A phenylalanine on one strand of the target, a DUF2188 domain-containing protein from Sphingobium, lies under a cluster of hydrophobic side chains from the starting nanobody.

Target sequence: MPLPHARYIVLEHEGVWKINLDNRYYGPFATREAAVQNATDTARKASGAGYPASVLLMRGTAFETLWTSVPPDGA

Starting nanobody: EVQLVESGGGLVQPGGSLTLSCAASGFTFSRYNMAWYRQAPGKKRELVAFIFSDGQIFYMDSVKGRFTISRDNAKNSVYLQMNSLRAEDTAVYYCAAGLLYTTDYSWGQGTLVTVSS

Structure prediction before any mutation:
Amino acid sequence: MPLPHARYIVLEHEGVWKINLDNRYYGPFATREAAVQNATDTARKASGAGYPASVLLMRGTAFETLWTSVPPDGA
Amino acid sequence: EVQLVESGGGLVQPGGSLTLSCAASGFTFSRYNMAWYRQAPGKKRELVAFIFSDGQIFYMDSVKGRFTISRDNAKNSVYLQMNSLRAEDTAVYYCAAGLLYTTDYSWGQGTLVTVSS
């Protein structure tokens, strides 16, 4: 049974840095860099447990992939 | 060539509803993330809702509970159901498509939604 993709989205929410996973917010974090580090550490642990995992940054109006355990399409 | 064509925009009263559609072609639709963005006059374009290729969804707080994004991979289409519309929802709405490993999205021409008495 495939495990769901764990997508950790780093964004500013209510004026502070947070991580969104499955539409739930975690944080706050003092800086973007702290949120990114926490999301990346958590995503790597999820990947080690067998979950496909990614860290995304909401940059302005777009998501930027910062880290992922999922290979590119068909690669 | 990637093509995205939005439709369904129009004039609606506050509290009303509209459904936007986006027809996509020129790429393997089921592999792409799809999104709706909007741009109000004098403002920067903003994300409204994002639907990943595996069906996971992200909504901005301003629309959560009022708007629903969906996709139909058989019809190469993405939709935005907009309920409980407010004057601040007035904008040109854009469909966008992107892959997991890219920050460059393909964009449609947009469809105008006007919410006014």

That residue is F63, and the site around it includes the target's hydrophobic I9, L11, L56 and M58 and its charged R7. Numbering runs sequentially along each chain and follows no antibody scheme. All structures and outcomes here are computed predictions, not laboratory measurements. Each variant makes a swap in the best design so far, initially the starting nanobody.

The variant F58Q replaces a CDR2 ring that rests against the target's I9, L11, N20 and F63. Computed binding goes down sharply, and the nanobody can no longer be placed reliably. A flexible, polar glutamine is probably a poor cover for this largely hydrophobic patch.

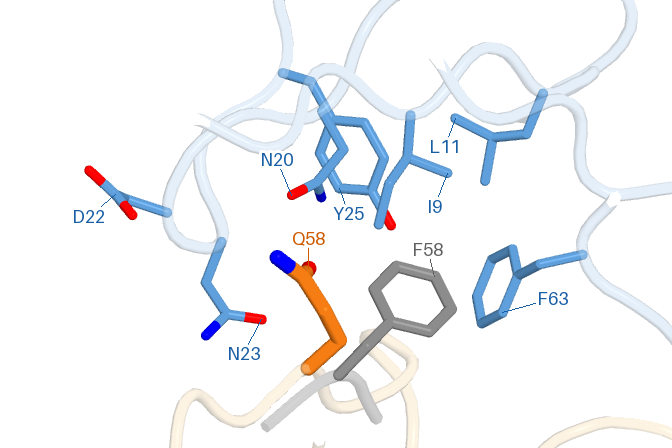
F58Q is shown with the old side chain in gray, the new one in orange and target residues, including I9, L11, N20 and F63, in blue. Each close-up shows one of several predicted models, with close polar atoms joined by dashes; the text follows the consensus of the predictions, so the two can differ.

Q56E puts a charge on a CDR2 residue that hydrogen-bonds to the target's R7 and H5 backbone. The variant is a far poorer predicted binder, with no dependable binding mode. Glutamate might seem suited to a nearby arginine, but it cannot donate a hydrogen bond as the amide can, and it may repel the binder's own D54.

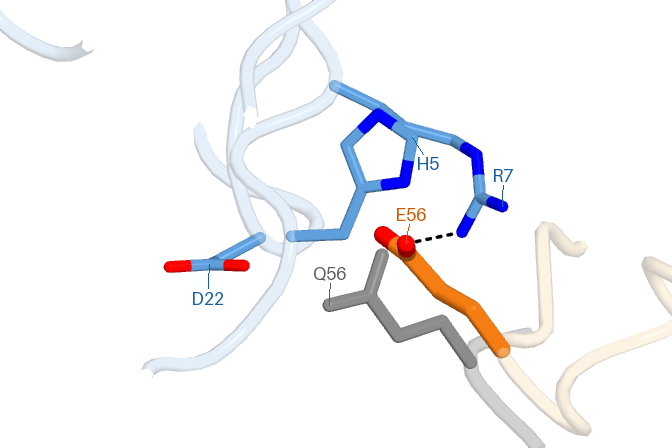
Q56E is shown with target H5, R7 and D22.

In CDR2, F50 lies against the target's F63, and F50R exchanges it for arginine. The swap is predicted to be severely damaging. No trustworthy complex emerges, plausibly because burying a charge in this aromatic cluster is costly.

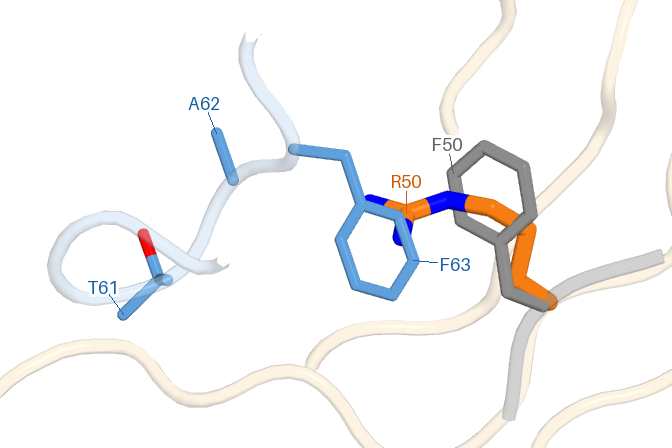
F50R is overlaid on the earlier pose, beside target T61, A62 and F63.

F52Y adds a hydroxyl to the CDR2 ring that contacts the target's R7, L56 and F63. This variant comes out far behind in the prediction, and its placement is uncertain. The hydroxyl may lack room or a polar partner, though there are no reliable contacts to confirm this.

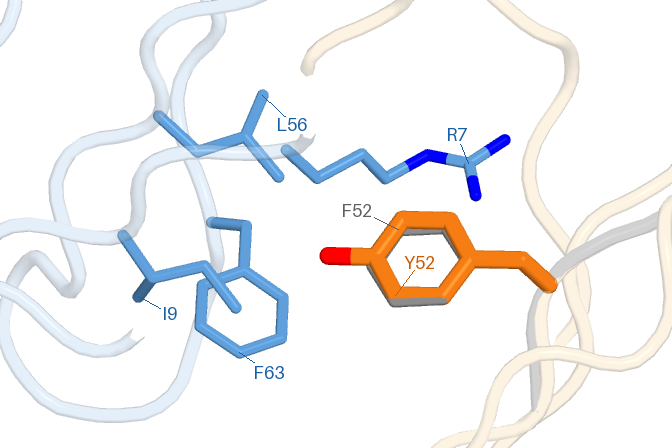
F52Y is overlaid on the earlier pose, among target R7, I9, L56 and F63.

The CDR2 residue D54 forms a salt bridge with the target's R7, and D54Y substitutes a neutral ring. Computed binding falls steeply, leaving no well-defined complex. Tyrosine can stack on arginine, but that apparently cannot replace the charge pair here.

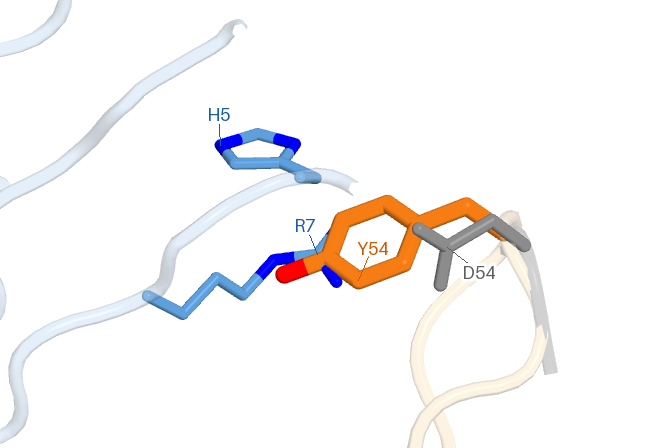
D54Y is overlaid on the earlier pose, near target H5 and R7.

F58H sets a smaller ring where the binder's phenylalanine meets target I9, L11, N20 and F63. The result is a poorer predicted binder, again without a secure placement. The loss is milder than with glutamine, which suggests that a flat ring helps but that the patch also needs a nonpolar one.

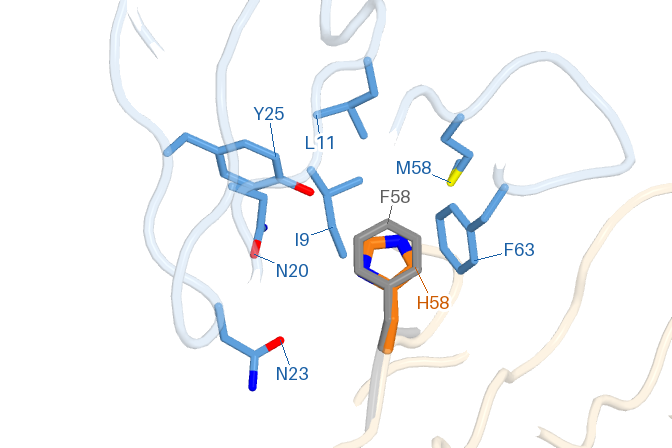
F58H is shown with target residues including I9, L11, N20 and F63.

In CDR3, T103N alters a residue that leans on the target's E64. Computed binding is essentially unchanged, and the swap is not kept. Asparagine holds the same contact, so a small polar residue seems sufficient. Elsewhere, the binder's I57 loses its backbone hydrogen bond to target N23, while its D61 is no longer near the like-charged target E14, changes that may offset each other.

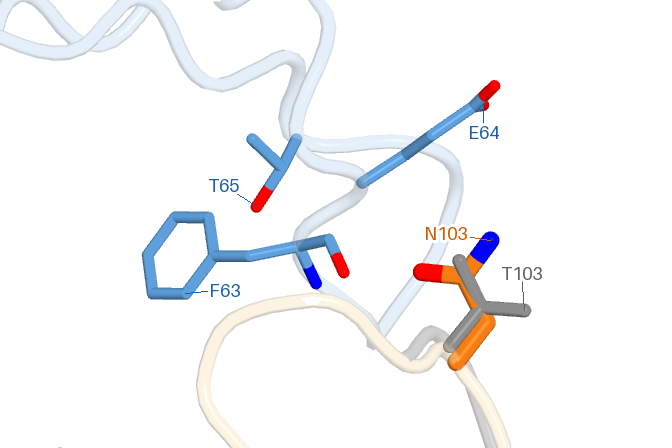
T103N is shown with target F63, E64 and T65.

Q56Y trades the amide that bonds to the target's R7 and H5 backbone for an aromatic side chain. It comes out behind in the prediction, with no convincing docked arrangement. The bulky ring probably cannot reproduce glutamine's hydrogen-bond geometry.

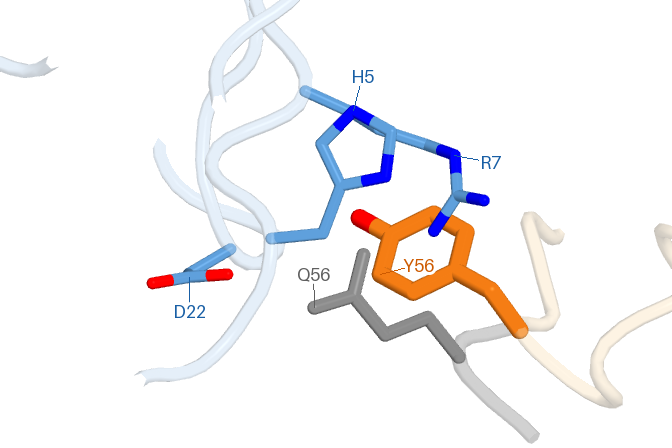
Q56Y is shown with target H5, R7 and D22.

F50D places a short acid where the binder's ring meets target F63. Computed binding drops heavily, and the complex is left unresolved. Since either charge is damaging at position 50, the likely requirement is nonpolar contact with F63.

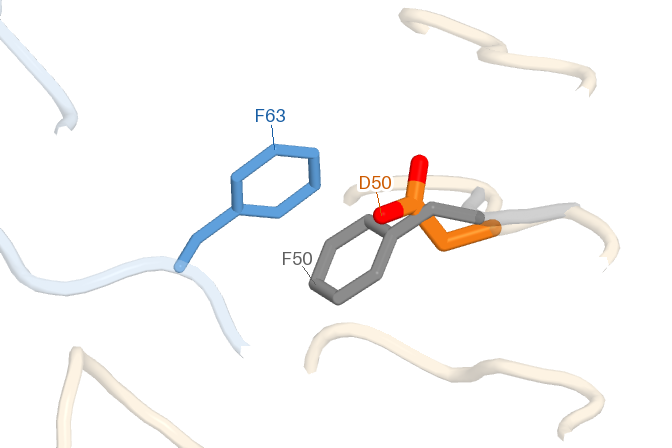
F50D is overlaid on the earlier pose, next to target F63.

Y101N shortens a CDR3 residue that lies against T68, P71 and P72 near the target's C terminus and hydrogen-bonds to the backbone of V70 and P71. The variant is a far better predicted binder and becomes the best design so far. N101 pairs backbone to backbone with target F63 and hydrogen-bonds to both the side chain and backbone of T65. A strand is probably a firmer anchor for CDR3 than the proline-rich tail.

The rest of the interface adjusts too. The binder's F52 reaches target I9, its Y59 gains a backbone hydrogen bond to target Y25, and its M60 takes over target L11 from F58. The binder's D61 gives up a hydrogen bond to target H13 but also leaves the vicinity of E14.

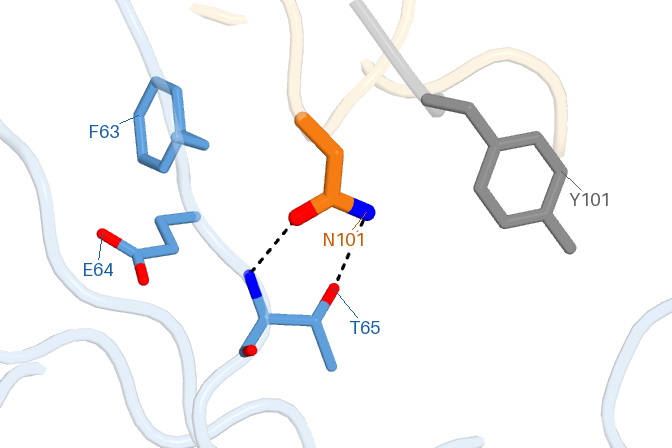
Y101N is shown with target F63, E64 and T65, the old binder overlaid on the new pose.

T103S removes a methyl group from a CDR3 residue that now only grazes the target's A62. The swap is predicted to be tolerated, with no real gain, and is not carried forward. Serine makes the same faint contact, as expected of a peripheral position.

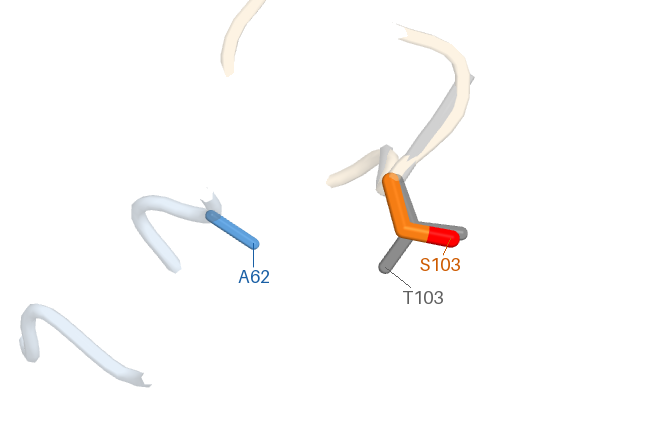
T103S is shown with target A62.

Q56Y is now made in the design carrying N101, where glutamine still bonds to the target's R7 and H5 backbone. Computed binding goes down by a wide margin. Tyrosine lies against R7 and hydrogen-bonds to the target's D22 backbone, while the binder's F52 loses touch with target I9. The new contacts apparently do not repay the loss of glutamine's bonds.

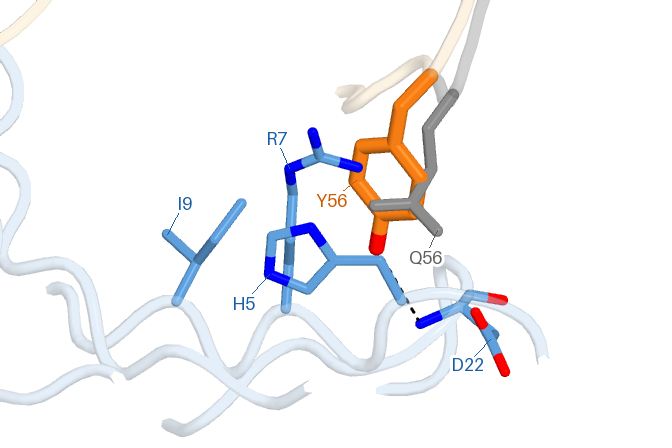
Q56Y is shown with target H5, R7, I9 and D22.

I57T changes a CDR2 residue whose contact with the target is a backbone hydrogen bond to N23. The variant comes out ahead in the prediction, and T57 joins N101 in the best design so far. Threonine preserves the backbone bond and adds a side-chain hydrogen bond to N23. The gain probably comes from supplying a hydroxyl while retaining isoleucine's branched shape.

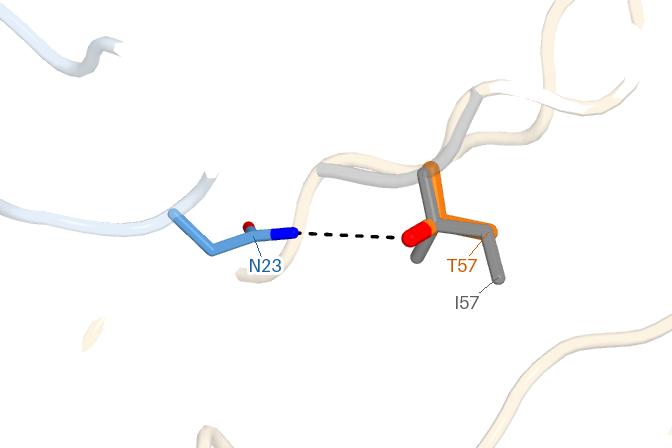
I57T is shown with target N23.

N101A removes the amide from the CDR3 residue that bonds to the target's T65 and F63 backbone. This is predicted to be highly damaging. Alanine has no lasting contact with the target, and even the backbone pairing disappears, suggesting that the amide holds the loop in register. The binder's L47, F52 and F58 gain some packing, but its M60 parts from target L11 and its D61 loses a backbone bond to target Y25. Asparagine stays.

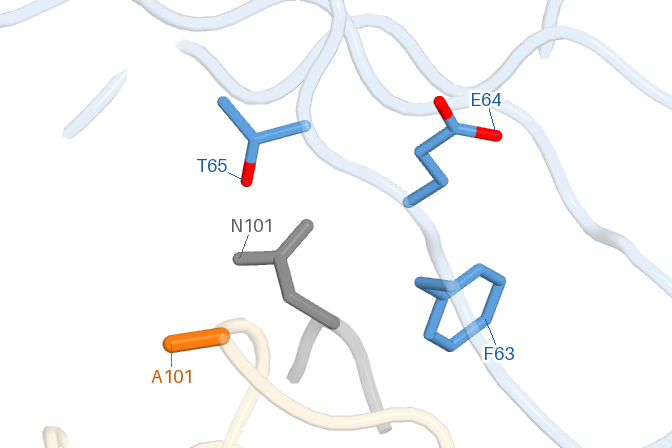
N101A is shown with target F63, E64 and T65.

Y105Q replaces a CDR3 ring that only brushes the target's T61, A62 and F63. Computed binding goes up, and the swap is kept. Glutamine itself makes no persistent contact, but the binder's L99 now pairs backbone to backbone with target F63. Packing of binder Q56 on target R7 and binder F58 on target M58 is lost. The benefit is probably indirect, with removal of the ring letting CDR3 settle along the strand.

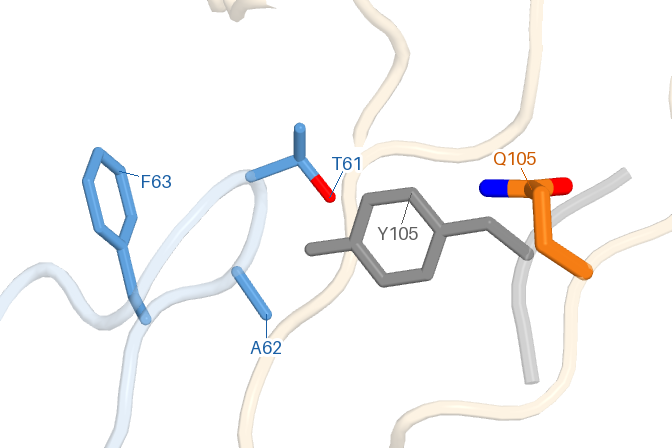
Y105Q is shown with target T61, A62 and F63.

F58H is made in the design carrying T57, N101 and Q105, where the phenylalanine covers target I9, N20 and F63. The variant is a much poorer predicted binder and is set aside. Histidine still meets I9 and F63 but not N20. The binder's Y59 and D61 lose their backbone bonds to target Y25, its M60 leaves target L11, and D61 again approaches the acidic target E14. The smaller, more polar ring seems to unsettle this whole stretch.

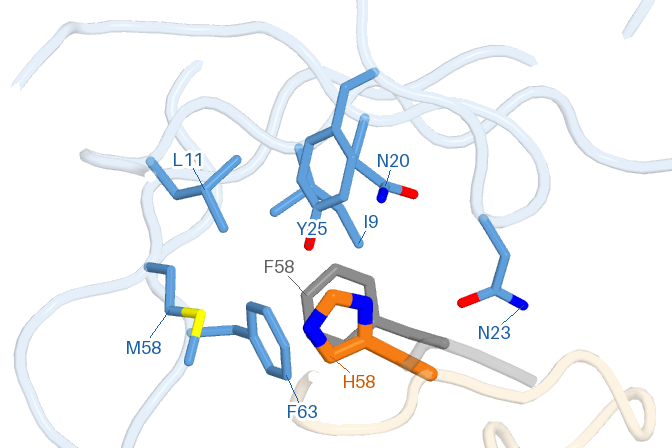
F58H is shown with target residues including I9, N20, Y25 and F63.

The best design overall is I57T/Y101N/Y105Q, a far better predicted binder than the starting nanobody, with a confidently modelled interface.

Final sequence: EVQLVESGGGLVQPGGSLTLSCAASGFTFSRYNMAWYRQAPGKKRELVAFIFSDGQTFYMDSVKGRFTISRDNAKNSVYLQMNSLRAEDTAVYYCAAGLLNTTDQSWGQGTLVTVSS

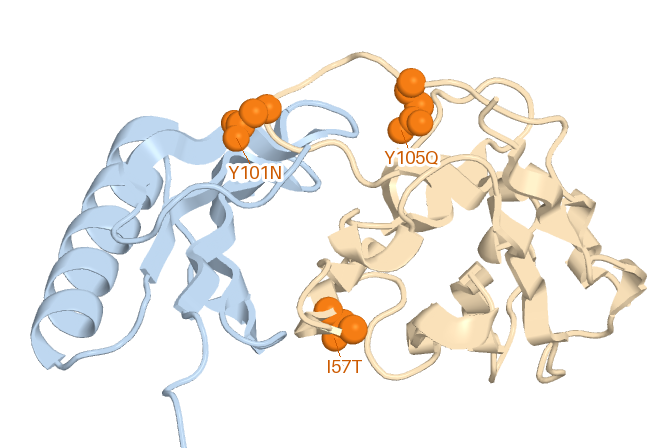
The whole final complex is shown with the target in pale blue, the binder in pale orange and the side chains that differ from the start as orange spheres.

The predictions favor a binder that surrounds the target's F63 with nonpolar side chains: phenylalanines at 50, 52 and 58, accompanied by L47 and L100, which are not varied here. Beside this core, the target's R7 is best served by an acid at binder position 54 and a glutamine at 56, which also reaches the target's H5 backbone. Small polar residues are favored where they have a partner, with threonine at 57 for target N23 and asparagine at 101 for target T65, the latter apparently securing CDR3 against the F63 backbone. Position 103 accepts threonine, serine or asparagine, and 105 does better with glutamine than with a loosely engaged tyrosine. The changes to avoid, as modelled, are a charge at 50, a hydroxyl on the ring at 52, a polar residue at 58, tyrosine in place of the acid at 54, and loss of the amide at 56 or 101.